# Tuning a nanobody against a DUF6504 protein

The target is a DUF6504 domain-containing protein from an unclassified Austwickia, and the sequence used here may be just one domain of it.

Target sequence: MRCMNEPIAVVLDEDVPVAFTWRGRSYVVREVLDHWRERRAWWRTALEAGDLVAEDLEERVWRVAASPGRALATGVYDLGRSRAWRLVRIAD

The binder is a 120-residue nanobody, numbered sequentially rather than by an antibody scheme.

Starting design: QVQLQESGGGLVQPGGSLRLSCAASGSTSGIILMGWYRQDPGKGRELVALIFSDGITYYAGSVKGRFTISRDNAKNTVYLEMSSLKPEDTAVYYCNAIQALGGGSFAEFWGQGTQVTVSS

Computed backbone of the complex, before any changes:
Amino acid sequence: MRCMNEPIAVVLDEDVPVAFTWRGRSYVVREVLDHWRERRAWWRTALEAGDLVAEDLEERVWRVAASPGRALATGVYDLGRSRAWRLVRIAD
Amino acid sequence: QVQLQESGGGLVQPGGSLRLSCAASGSTSGIILMGWYRQDPGKGRELVALIFSDGITYYAGSVKGRFTISRDNAKNTVYLEMSSLKPEDTAVYYCNAIQALGGGSFAEFWGQGTQVTVSS
């Protein structure tokens, strides 16, 4: 998994990701593989120093199989939501 | 800036059909995703349909098989063909567009909305 921290737009259907945009391309979500909450542990040190509020440390992550446009091959993408959506990780 | 202009709403009987149009104008280069949403009074907007720049489409379950989204790239216009309309399709329908900007940013635009009323 490659770590990222890039803004994305995510389209939801009944609170489930169905599409997202990244680096000027649109991705179709083919399958939601998993979802969970992540604590951004390195932000904990900043929060203890008074730099962040607790809500900034919590991120809901969706692991999705998605493809750009009509491509048949899918990649695995971790889409994170805190205040905004961002691309967190890319597999392989 | 991108401006979205919707048209085609109106009053129709149950089982009837309507065609909504959304014309995009202004600085439309970089639009990568367009769609239709709808909103009942007192509720949030819900997704109806999406069309991707490469022509792939997505439909909410409640409209799948009855509605068709399409695009005319030459006119920068997106259409929603609505058939077999039901009273529960009554809503204000909004066009939405997502434009890719330089540096990985994006912008989101909404139309003014067009009323669709399905009633006898």

The site spans target strand residues A9–D13, V18, A19, T21 and R25–V28, plus loop residues P7, I8, G69 and R70. None of these binders has been made or tested, and every structure and outcome is computed.

Initially, the binder's I32 (CDR1) rests on target T21, and F106 (CDR3) on target I8 and A9. From CDR2, L50 meets target V11, F52 meets A19 and S26, I56 meets G69 and R70, and Y58 meets V18.

## Trial 1: I32L and L33Y

With I32L and L33Y in CDR1, engagement with the target is predicted to be greatly enhanced. L32 keeps the contact with target T21. Where L33 only grazed target V11 and T21, Y33 sits against V11, and the binder's framework L47 gains contact with target D13. The broad ring plausibly covers the valine better, though neither substitution is isolated. Both carry forward.

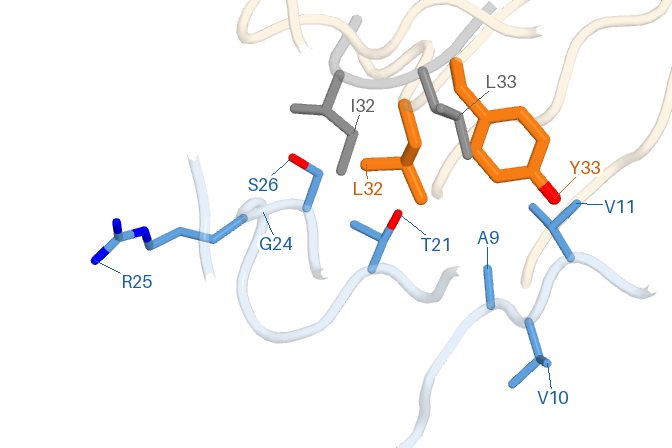
I32L and L33Y near target V11 and T21, with old side chains gray, new ones orange and target residues blue. Each close-up shows one of several predicted models, with close polar atoms joined by dashes; the discussion ignores those that don't recur across predictions.

## Trial 2: L32I and F106Y

For L32I with F106Y, predicted binding is far lower, and the binder has no reliable placement. Previously, L32 touched target T21, and F106 lay against target P7, I8 and A9. That greasy patch may not welcome a hydroxyl, but undoing I32L could also matter.

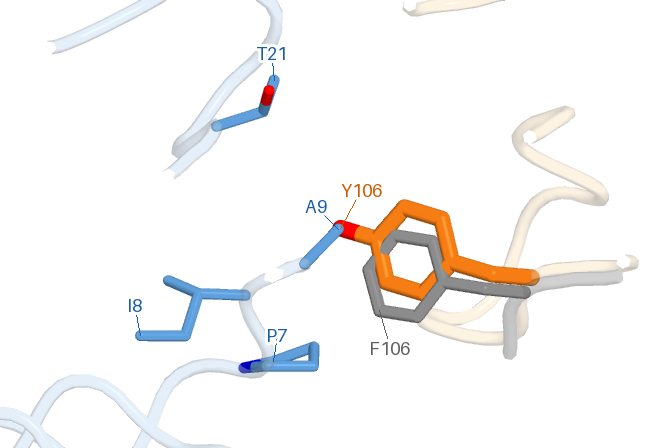
F106Y beside target P7, I8 and A9.

## Trial 3: F52D and Y58F

In silico, the F52D and Y58F variant's affinity falls far below the best design so far. Its docking is uncertain. F52D puts a charge where a ring covered target A19 and S26. Y58 touched target V18 and hydrogen-bonded to D13, a bond phenylalanine cannot make. Either change could be costly.

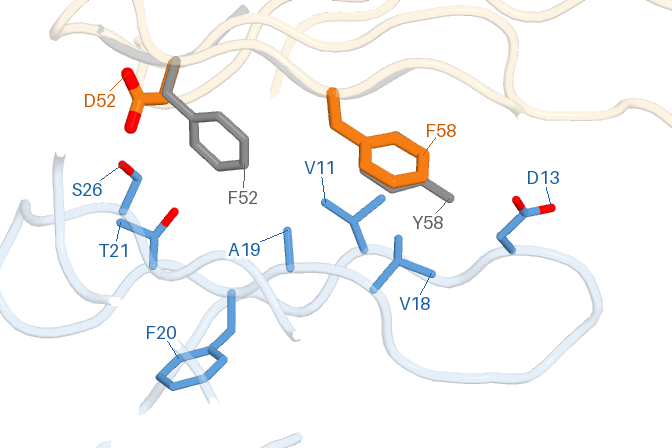
F52D and Y58F laid onto the earlier pose, near target D13, V18, A19 and S26.

## Trial 4: I56M

I56M, in CDR2, strengthens predicted binding. Isoleucine touched target G69 and R70, whereas methionine keeps G69 and stretches along S26, Y27 and V28. The binder's G55 backbone also gains a hydrogen bond to target R70. A long, flexible side chain seems to suit this strand, and M56 carries forward.

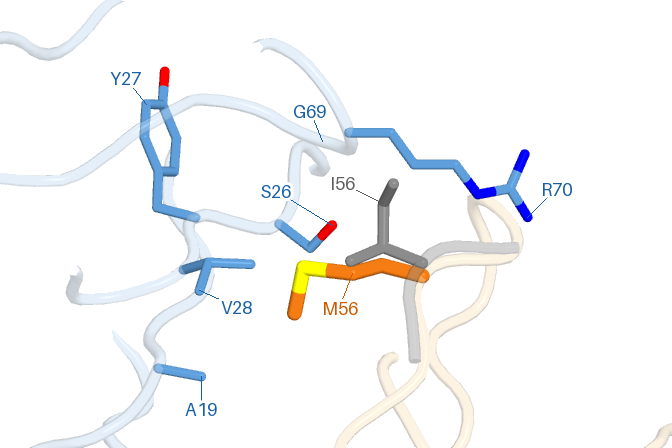
I56M among target S26, Y27, V28, G69 and R70.

## Trial 5: F52L and I98G

F52L with I98G is predicted to weaken binding sharply, and no dependable pose emerges. By now F52 spans target V11, A19, T21 and S26, while I98 in CDR3 just brushes target A9. Leucine may be too small to replace the ring, and glycine may loosen CDR3.

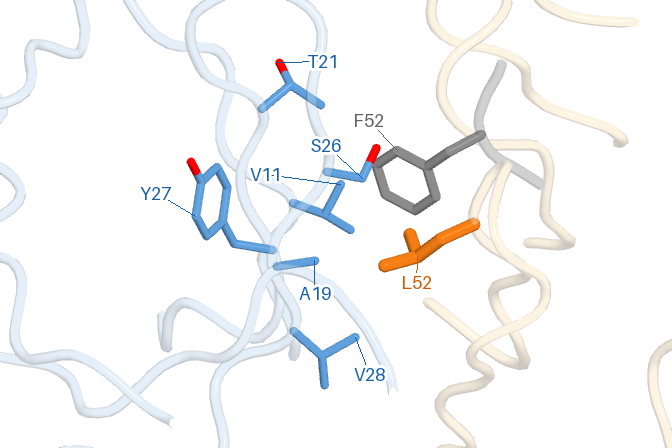
F52L near target V11, A19, T21 and S26.

## Trial 6: D54T and F106G

The D54T and F106G variant shows much poorer modelled binding, with no clear fit to the target. D54, in CDR2, hydrogen-bonded to both the backbone and side chain of target S26. Threonine may not reproduce that, and glycine removes the ring covering target P7, I8 and A9.

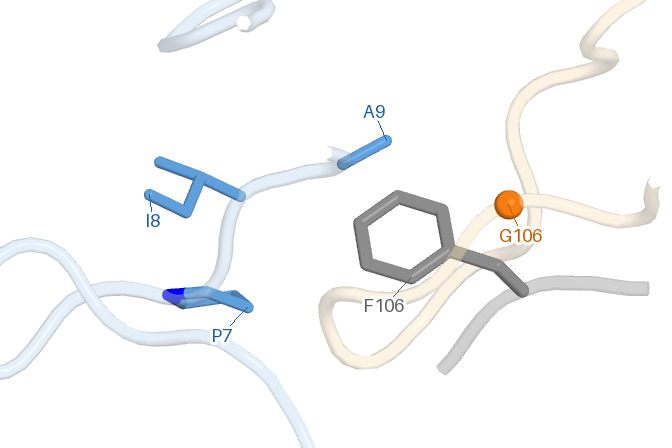
F106G opposite target P7, I8 and A9.

## Trial 7: L32R

If the binder takes on L32R, its engagement is expected to be severely impaired. Leucine rested on target T21, but with arginine the complex cannot be placed with confidence. This lone substitution suggests that a long, charged side chain fits poorly here.

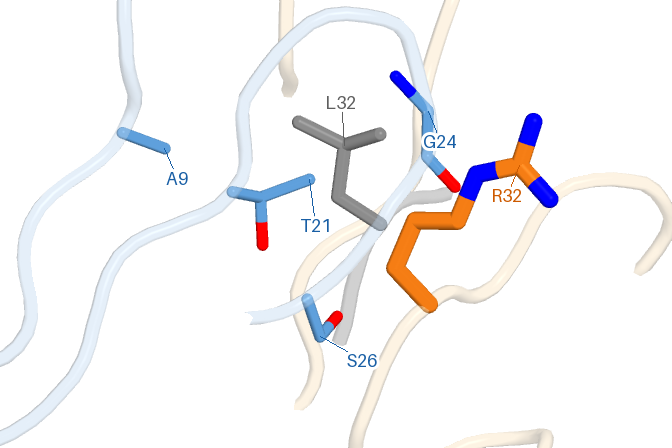
L32R near target T21 and G24.

## Trial 8: S53E and Y58F

For S53E with Y58F, both in CDR2, computed binding is lower. S53 had no consistent partner, and E53 only skims target G24. F58 keeps target V18 but loses the hydrogen bond to D13, and the binder's G55 loses its bond to target R70. The missing polar contacts may explain the drop.

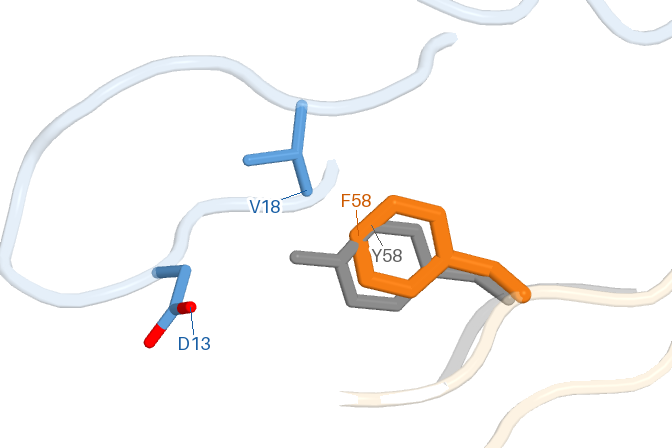
Y58F beside target D13 and V18.

## Trial 9: S53N and Y58F

In silico, the S53N and Y58F variant's affinity declines. N53 also skims target G24, and F58 keeps V18, with the same hydrogen bonds missing. The binder's F52 leaves target V11 and A19, while L47 reaches V11. A neutral residue at 53 gives no rescue, which casts suspicion on Y58F, although losing serine could matter too.

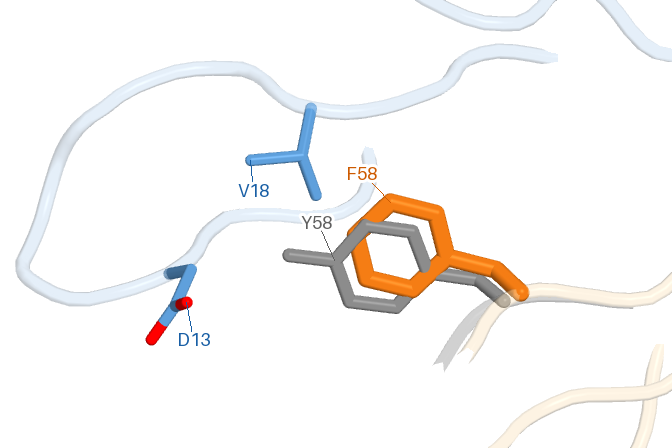
Y58F, from the S53N variant, beside target D13 and V18.

## Trial 10: Y33F

Y33F, in CDR1, leaves predicted binding about as it is. The ring keeps target V11 and adds A19, F20, T21 and S26. Meanwhile the binder's F52 gives up target V11 and T21, and D54 loses its bond to the S26 backbone. Gains and losses may cancel, and the hydroxyl looks dispensable. Y33 stays.

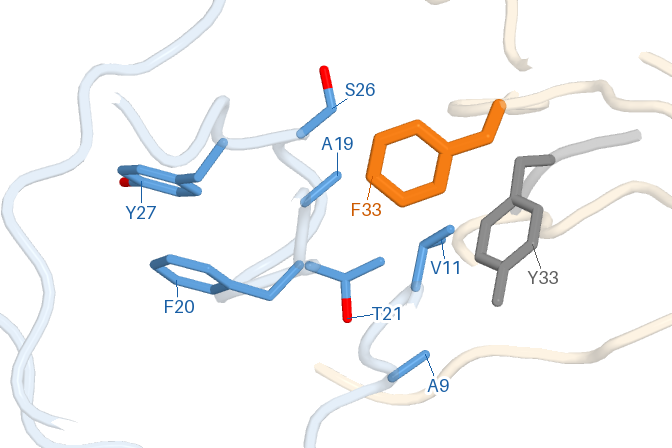
Y33F among target V11, A19, F20, T21 and S26.

## Trial 11: M56T and L101V

M56T with L101V is predicted to weaken binding. The pose shifts, and short, polar T56 holds only target V28, giving up S26, Y27 and G69. The binder's F52 and D54 lose contacts too. Neither residue at 101, in CDR3, reliably touches the target, so M56T is the likelier cause.

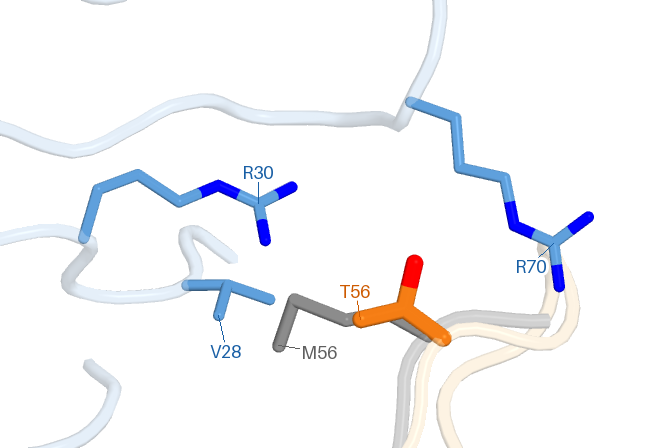
M56T near target V28 and R70, with the old binder laid onto the new pose.

## Trial 12: Y58I and G104F

The Y58I and G104F variant shows poorer predicted binding. I58 trades target V18 and the D13 hydrogen bond for A19 and V28, although the binder's G61 backbone now bonds to D13. In CDR3, F104 settles against target P7, which glycine hardly reached. These gains apparently do not offset the losses, which include F52's contact with target V11.

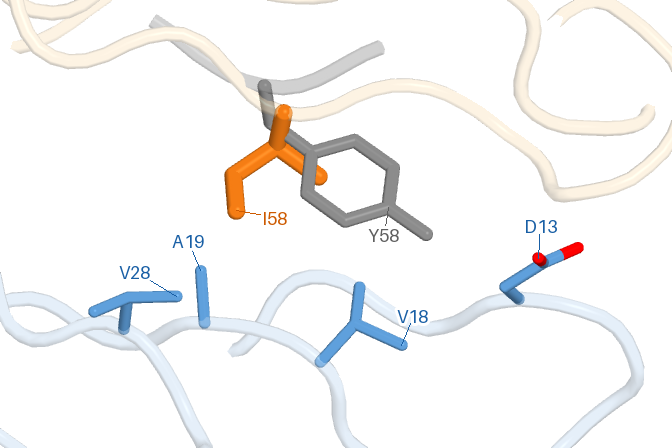
Y58I near target D13, V18, A19 and V28.

## Trial 13: S53L and Y58H

With S53L and Y58H, modelled engagement is greatly impaired. Yet H58 retains tyrosine's contact with target V18 and hydrogen bond to D13, and L53, like serine, has no lasting partner. The binder's F52 slips from target V11 and T21, and D54 loses its bond to the S26 backbone. Y33F caused those same losses harmlessly, so the contacts don't explain this drop.

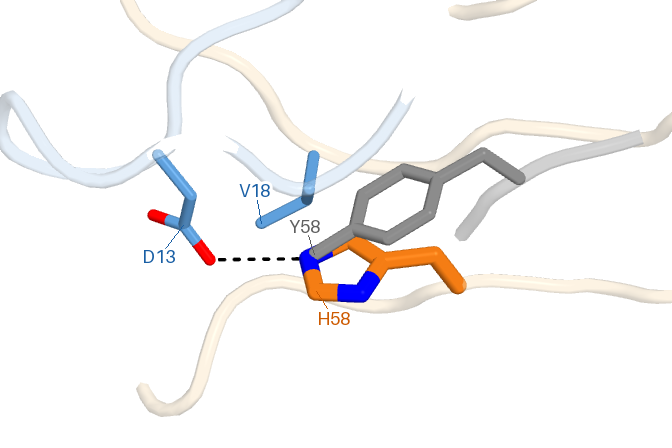
Y58H beside target D13 and V18.

## Trial 14: M56A and S105I

For M56A with S105I, predicted binding is lower. Alanine only grazes target S26, G69 and R70, abandoning the methionine's reach across Y27 and V28. Position 105, in CDR3, makes no regular contact before or after, so the shortened side chain at 56 is probably responsible.

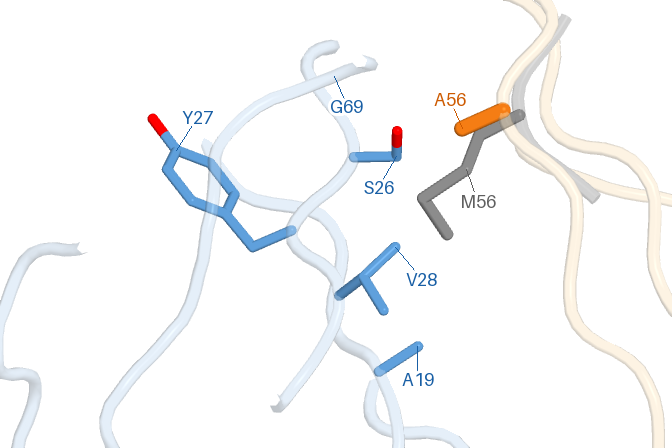
M56A opposite target S26, Y27, V28 and G69.

## Trial 15: M56L and G104D

In silico, the M56L and G104D variant's affinity declines. Leucine is hydrophobic but branched, and of methionine's partners it keeps only target V28. D104 touches target P7 more fully than glycine did, but brings a negative charge close to target E6. Reduced coverage and repulsion may both contribute.

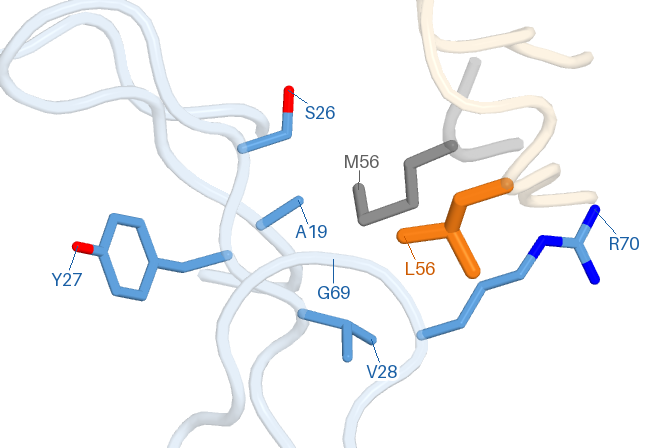
M56L near target S26, Y27, V28 and G69.

## Trial 16: Y33W and I98R

Y33W in CDR1, together with I98R in CDR3, strengthens predicted binding. Tryptophan keeps target V11 and extends to A9 and T21. Where I98 brushed target A9, R98 lies against it, presumably using its hydrocarbon stem. Both seem to cover more of this surface, so credit cannot be divided. Both are kept.

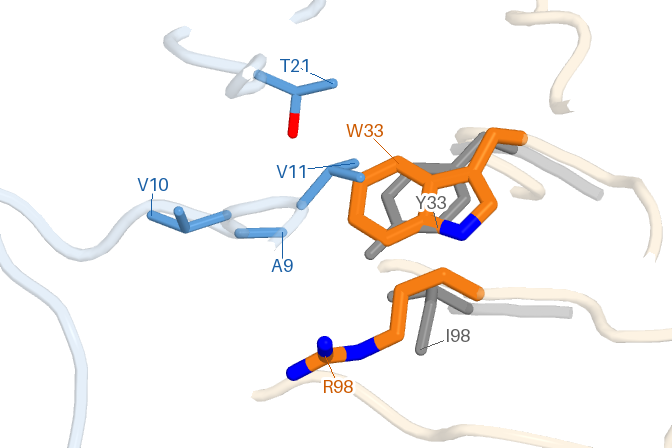
Y33W and I98R near target A9, V11 and T21.

## The final design

The best design overall comes from trial 16 and carries I32L, L33W, I56M and I98R relative to the start. It is predicted to bind far better than the starting design, with a confidently modelled interface.

Final design: QVQLQESGGGLVQPGGSLRLSCAASGSTSGILWMGWYRQDPGKGRELVALIFSDGMTYYAGSVKGRFTISRDNAKNTVYLEMSSLKPEDTAVYYCNARQALGGGSFAEFWGQGTQVTVSS

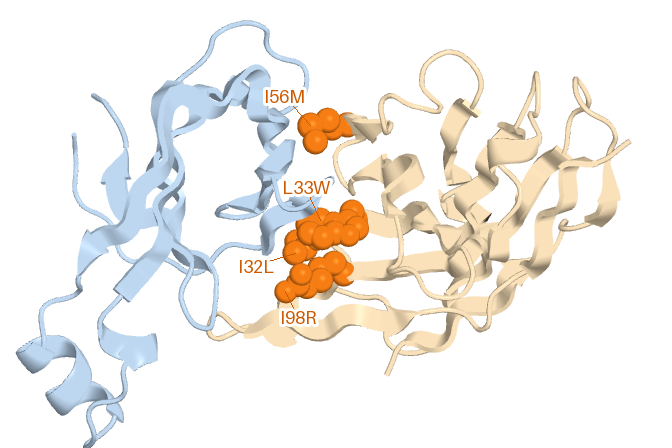
The final complex, with the target pale blue, the binder pale orange and side chains that differ from the start as orange spheres.

## What this target wants

The predictions favor broad coverage of the target's strands by large side chains. Binder position 33 suits an aromatic over target V11, with tryptophan also reaching A9 and T21. F52 and L50 share that surface, while F106 and R98 meet the target around A9. At 56, methionine's unbranched reach along target S26–V28 is preferred.

Polar contacts complete the modelled interface, with the binder's D54 bonding to target S26 and Y58 to target D13. A bond to D13 alone is no guarantee, as the histidine variant shows.

The predictions argue against arginine at binder position 32, where leucine is retained. With less certainty, because the substitutions came in pairs, they also disfavor shortening M56, replacing F52, S53, D54, Y58 or F106 with the residues tried, and placing an acid near target E6.